A histidine lay amid the helices of this site on an Actinomycetota acyl-CoA dehydrogenase/oxidase C-terminal domain-containing protein, in a largely nonpolar patch flanked by two glutamates. The binder was a 124-residue nanobody, and numbering ran sequentially along each chain.

Target sequence: MMDGIEVGRVNVSARACGVGLRAFELAVRYAQQRHTFGKPIAEHQAISFQLAEMATKVEAAHLMMVHAARLKDSGERNDVAAGMAKYLASEYCSEVTQQSFRIHGGYGYSKEYEIERLMRDAPFLLIGERTSEIQKSIISKRLLHEYREG

Starting nanobody: QVQLQESGGGLVQAGGSLRLSCAASEHTDYIANMGWFRQAPGKEREFVAAINVVTGSTYYADSVKGRFTISRDNAKRTQYLQMSSLKPEDTAVYYCAAAYGIFLRYTPENYDYWGQGTQVTVSS

Co-folded model of the target and the binder:
Amino acid sequence: MMDGIEVGRVNVSARACGVGLRAFELAVRYAQQRHTFGKPIAEHQAISFQLAEMATKVEAAHLMMVHAARLKDSGERNDVAAGMAKYLASEYCSEVTQQSFRIHGGYGYSKEYEIERLMRDAPFLLIGERTSEIQKSIISKRLLHEYREG
Amino acid sequence: QVQLQESGGGLVQAGGSLRLSCAASEHTDYIANMGWFRQAPGKEREFVAAINVVTGSTYYADSVKGRFTISRDNAKRTQYLQMSSLKPEDTAVYYCAAAYGIFLRYTPENYDYWGQGTQVTVSS
């Protein structure tokens, strides 16, 4: 539960990034505490590489949102950047949450309330899938126009 | 532009408590981390505490863990550092900082905005 964090004033992209970040935090904590083959699972390359991927996806999606917001604040056109930010947040949040669940589920942690709740929220973000398709259409239409030979 | 203003510093006896506040201007959207750093005379600025704005997760330097608590009121764009069991070694200028980036919250170079600092002095 995120009491003390004002989520209701942020857009869908920021909510998606928050879910992804929390899923990553749960995975990295679990991976440092759970041991197999005599060491924390975070020390196995397959797990540590997934954690690096997850962190990268969350950071990239968040920084794209920052970029889109700064363009809007400056009065510059931001429809492509906003589309990219929304697309990345939705896709990367879902991917990170699934990666987190897999890290937990492979070791019997999948019954924990918090990661299971995040998994329910992640499909909702992909169910905004029509929104992702709309964003891809906006992005592609503008980019094909910009790269038109003419 | 984010502008940060610290308050609540002052002189306190060892074992005492202080609560620092950091108020932000209206442009804190998409800030990922709020942090506190401190700098004693002749020393480098060092990490004290941070809070992730979205998840509420908190992080502390080992030297303050168990004695300091960071918190945030998102509606007021204000963060707080509750300092307890203060020691003379805690004497420093305390800086509030904000970062867009989610990770690398421990190094000053990764913070995008800084307050002007508030002096905390702990006497024996």

Nothing was measured in a lab: the structures were predicted, and each effect was judged by a computed score for the interface. At the start, the binder's CDR1 lay along target His62 to Ala69, CDR2 gathered around target Glu25, and CDR3 covered the surface around target Glu59.

The first candidate, F103K in CDR3, came out far behind the starting design in the prediction. The binder's Phe103 had rested against target Phe24, Ala55 and Glu59, and with lysine the nanobody could not be placed reliably. A flexible, charged chain probably made a poor substitute for the ring on this mostly nonpolar surface.

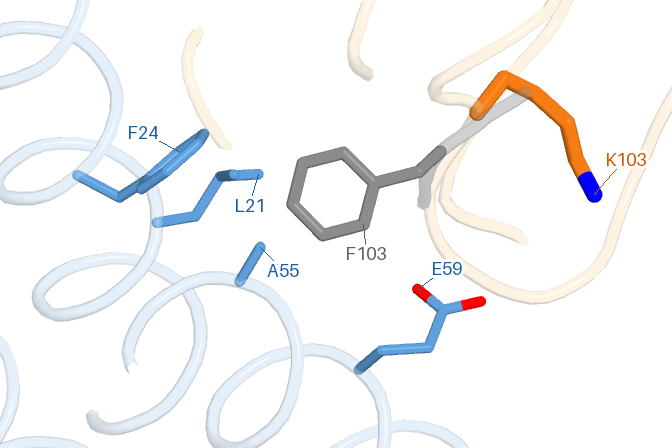
F103K laid onto the earlier pose near target Phe24, Ala55 and Glu59, with the old side chain gray, the new one orange and target residues blue. The close-ups each come from a single predicted structure, whose polar contacts are dashed; the discussion ignores those that don't recur across predictions.

With S57R in CDR2, predicted affinity decreased. Serine had hydrogen-bonded to target Glu25, whereas arginine left the binding mode uncertain. Arginine can pair with glutamate, but its length, or repulsion from target Arg22 and Arg29, may have interfered.

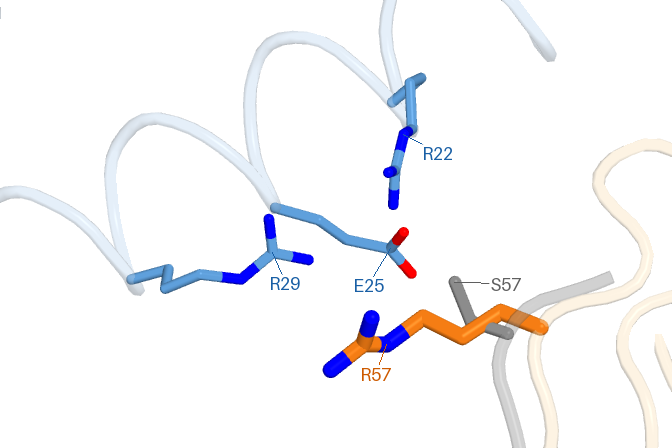
S57R beside target Arg22, Glu25 and Arg29.

G101D in CDR3 made a much poorer predicted binder. Glycine had only grazed target Glu59 and Leu63, and no dependable arrangement emerged with aspartate. A negative charge so near Glu59 was a plausible cause.

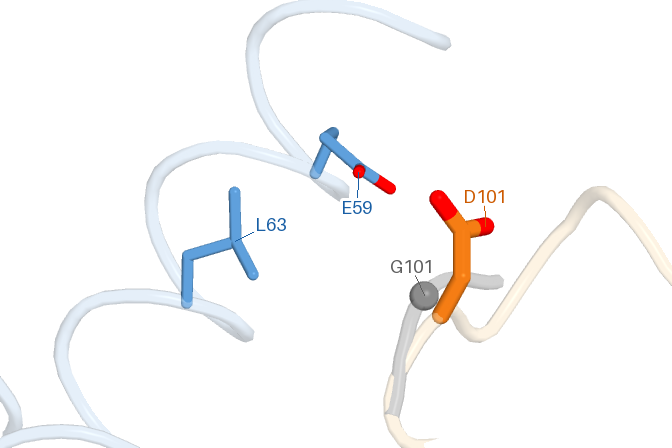
G101D with target Glu59 and Leu63.

Y106E, also in CDR3, was superior by the score and became the running best. Neither tyrosine nor glutamate touched the target consistently, so the contacts did not explain the gain.

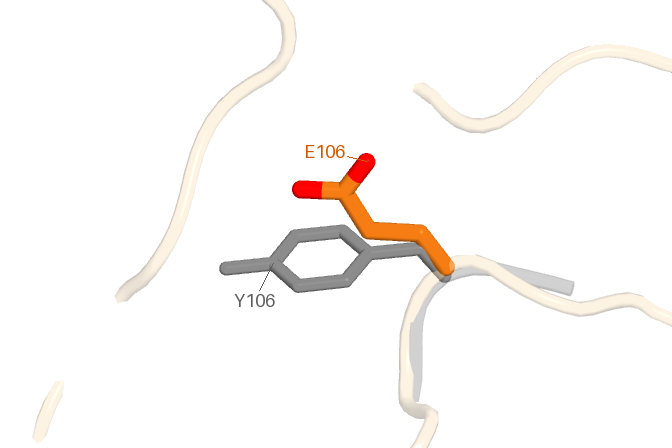
Y106E, with no target residue close enough to draw.

On that background, T55F in CDR2 came out far behind in the prediction. Threonine had nestled against target Leu21, Arg22 and Glu25 and hydrogen-bonded to the glutamate. Phenylalanine, bulkier and lacking a hydroxyl, presumably could not reproduce that fit, and the complex was left poorly defined.

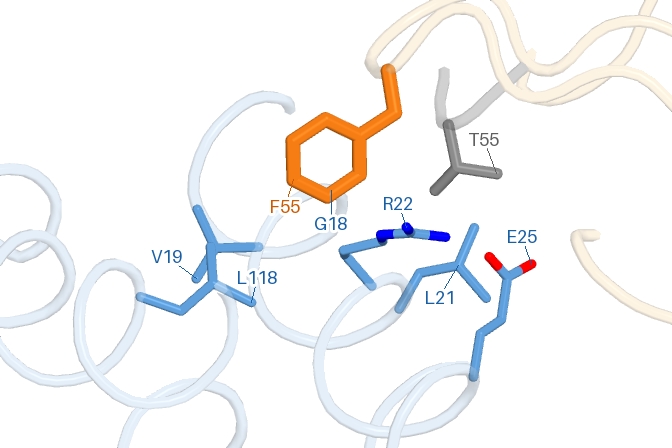
T55F among target Gly18, Leu21, Arg22 and Glu25.

T55D, at the same position, was inferior to the running best by the score. It too gave no trustworthy placement. Aspartate is close to threonine in size, but it probably set a repelling charge where the hydrogen bond to target Glu25 had been.

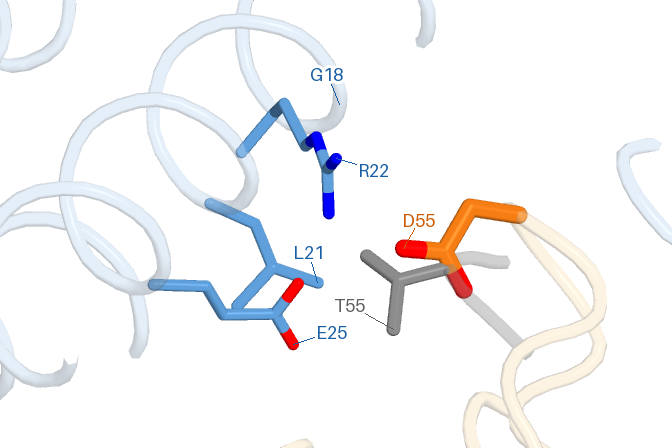
T55D near target Leu21, Arg22 and Glu25.

The CDR1 mutation Y30R decreased predicted affinity. Tyrosine had lain against target Met65 and Ala69, with a backbone hydrogen bond to His62. Arginine kept the Ala69 contact and formed a salt bridge with target Asp73, apparently too little to repay the losses at His62 and Met65.

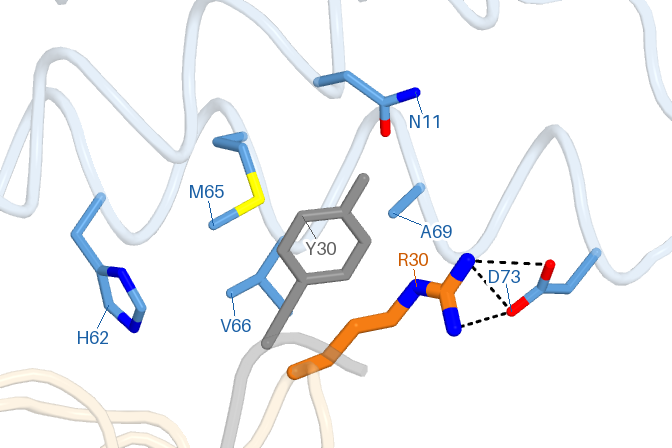
Y30R with target His62, Met65, Ala69 and Asp73.

I102L in CDR3 came out level in the prediction and was not kept. Leucine preserved the contacts with target Val58, Glu59 and His62, including the backbone hydrogen bond to Glu59. It let go of target Leu21, but the binder's Phe103 picked up that contact, perhaps in compensation.

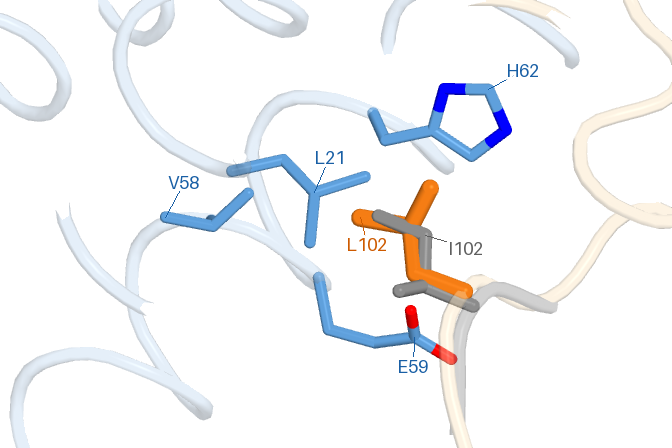
I102L against target Leu21, Val58, Glu59 and His62.

The candidate with Y100K in CDR3 was far inferior by the score. Tyrosine had covered target Val66 and Arg70 while its backbone hydrogen-bonded to His62. Lysine yielded no convincing complex, possibly because it removed the ring's broad surface and brought a positive charge near Arg70.

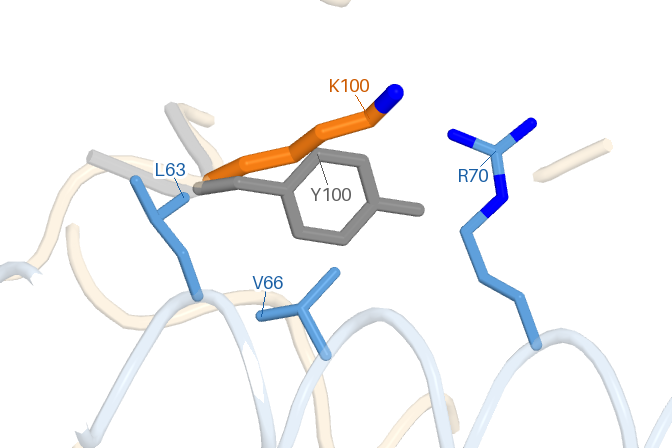
Y100K beside target Leu63, Val66 and Arg70.

G101R increased predicted affinity and joined Y106E in the running best. Like glycine, arginine only brushed target Glu59 and Leu63, but the binder's Phe103 gained a backbone hydrogen bond to Glu59. Together with the aspartate result, this suggested that positive charge suited the spot, perhaps by settling CDR3 against the glutamate.

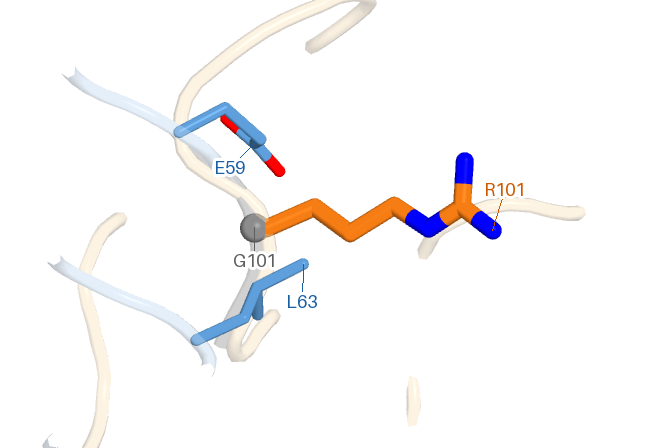
G101R with target Glu59 and Leu63.

T55K was a much poorer predicted binder than this new running best. Lysine replaced threonine's close fit with a salt bridge to target Glu25, but its charge also approached target Arg22, and the binder's Ser57 lost its hydrogen bond to Glu25. Those costs seemed to outweigh the new pairing.

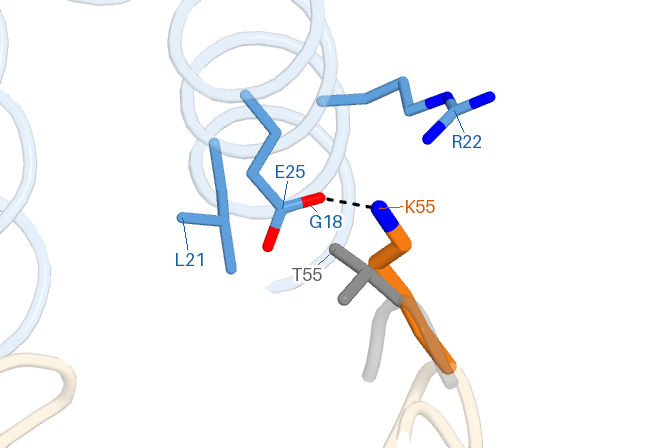
T55K near target Leu21, Arg22 and Glu25.

Predicted affinity decreased sharply with A32F in CDR1. Alanine had sat against target His62, and phenylalanine reached target Cys17 and Met65 as well, while the binder's Val54 closed on target Gly18. However, binder Ile102 and Phe103 both lost their backbone hydrogen bonds to target Glu59, and Ile102 no longer leaned on it. The ring may have wedged CDR3 out of position.

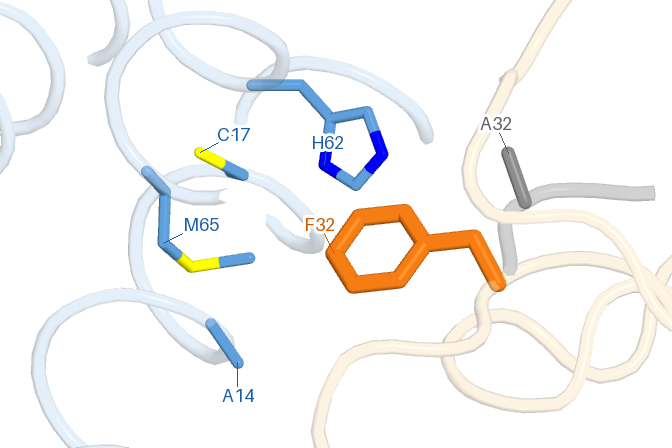
A32F among target Cys17, His62 and Met65.

F103H came out behind in the prediction. Histidine held on to target Ala55 but gave up Phe24 and Glu59, including the backbone hydrogen bond. Its smaller, more polar ring probably filled the space less well.

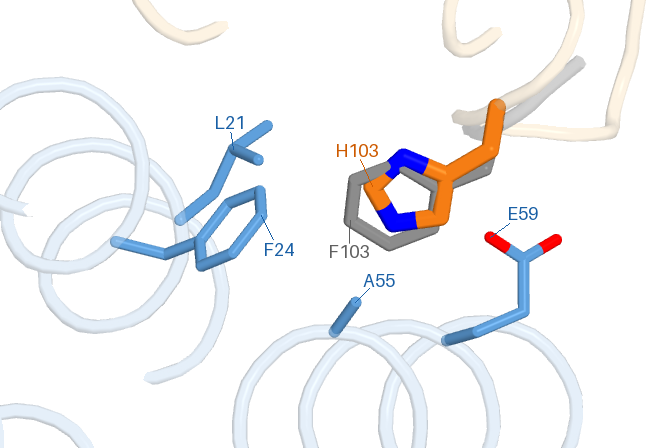
F103H with target Phe24, Ala55 and Glu59.

T55W gave a poorer predicted binder. Tryptophan lay across target Gly18, Val19 and Arg22 and hydrogen-bonded to the Gly18 backbone, while the binder's Phe103 gained contact with target Leu21. Threonine's grip on target Leu21 and Glu25 was gone, and the new contacts apparently did not make up for it.

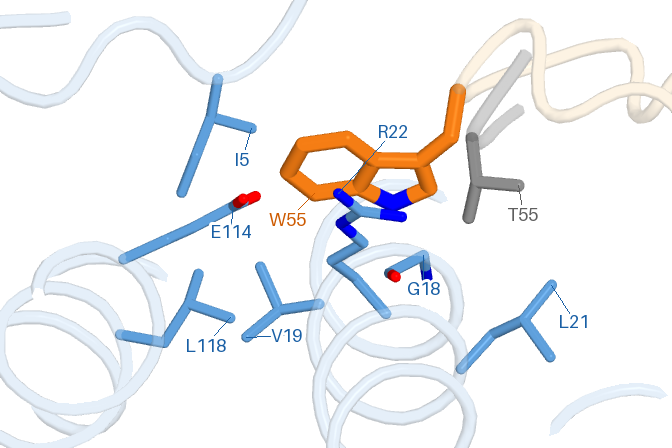
T55W beside target Gly18, Val19, Leu21 and Arg22.

By the score, F103Y was far inferior. Tyrosine still met target Phe24, Ala55 and Glu59 and added a hydrogen bond to the Ala55 backbone, but its own backbone bond to Glu59 disappeared. Accommodating the hydroxyl may have shifted the loop.

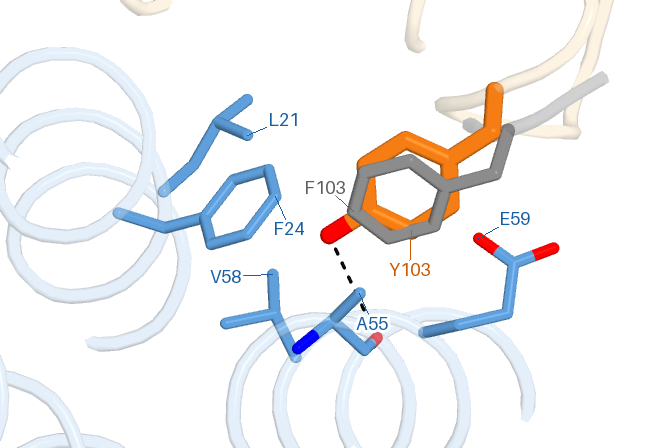
F103Y among target Phe24, Ala55, Val58 and Glu59.

V54G in CDR2 left predicted affinity about unchanged and was not carried forward. Valine had only skimmed target Gly18, so there was probably little to lose. Glycine made no lasting contact, and the binder's Phe103 again reached target Leu21.

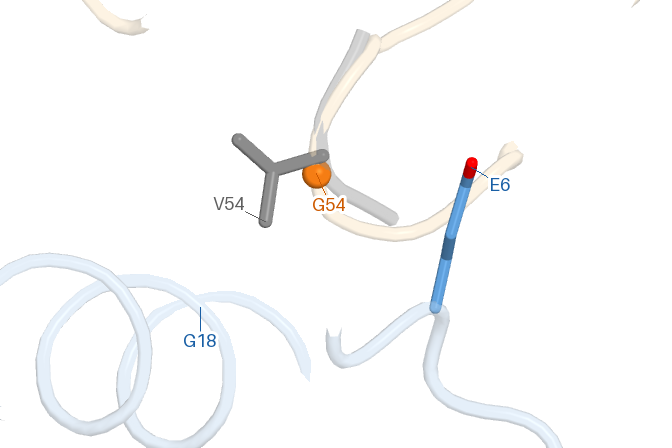
V54G near target Glu6 and Gly18.

F103K, now tried alongside Y106E and G101R, came out far behind in the prediction. Phenylalanine's contacts with target Phe24, Ala55 and Glu59 once more gave way to an unresolved binding mode, suggesting that the retained mutations had not relieved the need for the ring.

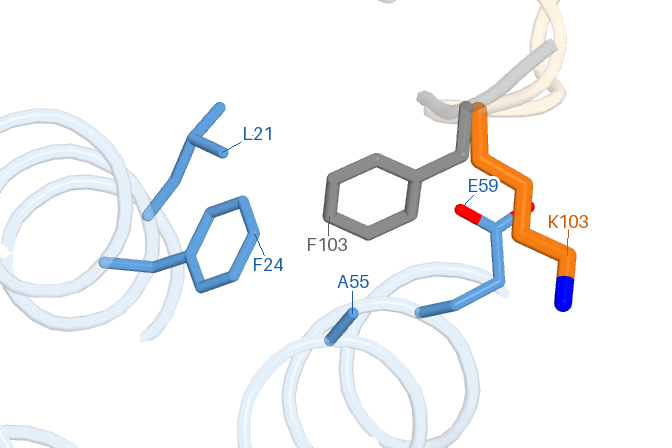
F103K laid onto the earlier pose, with target Leu21, Phe24, Ala55 and Glu59.

V54I made a better predicted binder and was kept. Where valine had hardly reached target Gly18, isoleucine settled against target Leu21. Its extra carbon likely closed a gap between two nonpolar side chains.

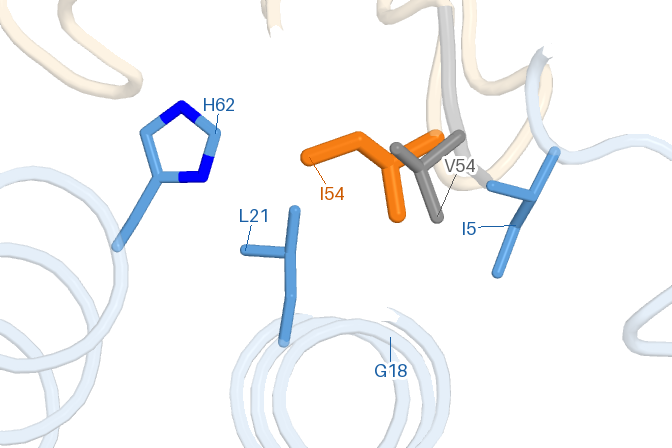
V54I with target Gly18, Leu21 and His62.

The best design overall carried V54I, G101R and Y106E: QVQLQESGGGLVQAGGSLRLSCAASEHTDYIANMGWFRQAPGKEREFVAAINVITGSTYYADSVKGRFTISRDNAKRTQYLQMSSLKPEDTAVYYCAAAYRIFLRETPENYDYWGQGTQVTVSS

It came out far ahead of the start in the prediction, although its interface was modelled with only moderate confidence. In that model, binder Arg101 formed a salt bridge with target Glu59, and binder Ser57 hydrogen-bonded to both Arg22 and Glu25 of the target.

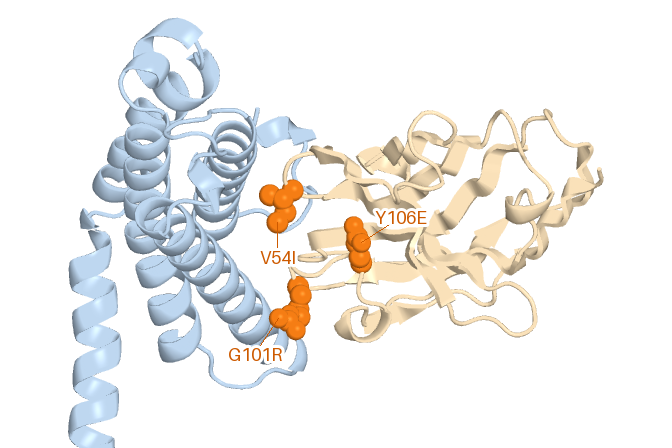
The whole final complex, with the target pale blue, the binder pale orange and side chains that differ from the start as orange spheres.

Against this target, the predictions favored a CDR3 with Phe103 on target Phe24 and Ala55, isoleucine or leucine at 102, Tyr100 over target Val66 and Arg70, and arginine at 101 near target Glu59, with the loop's backbone hydrogen bonds to that glutamate intact. They also preferred glutamate at binder position 106, for no visible reason. In CDR2 they favored the small hydroxyl-bearing Thr55 and Ser57 facing target Glu25, and Ile54 against target Leu21. In CDR1 they favored aromatic Tyr30 and small Ala32 by target His62.

The changes to avoid, by the same predictions, were polarity or charge at binder position 103, an acid at 101, bulk at 32, bulky or charged residues at 55 and 57, and basic residues in place of Tyr30 or Tyr100. New salt bridges and hydrogen bonds did not pay when existing bonds to target Glu25, Glu59 or His62 were lost along the way.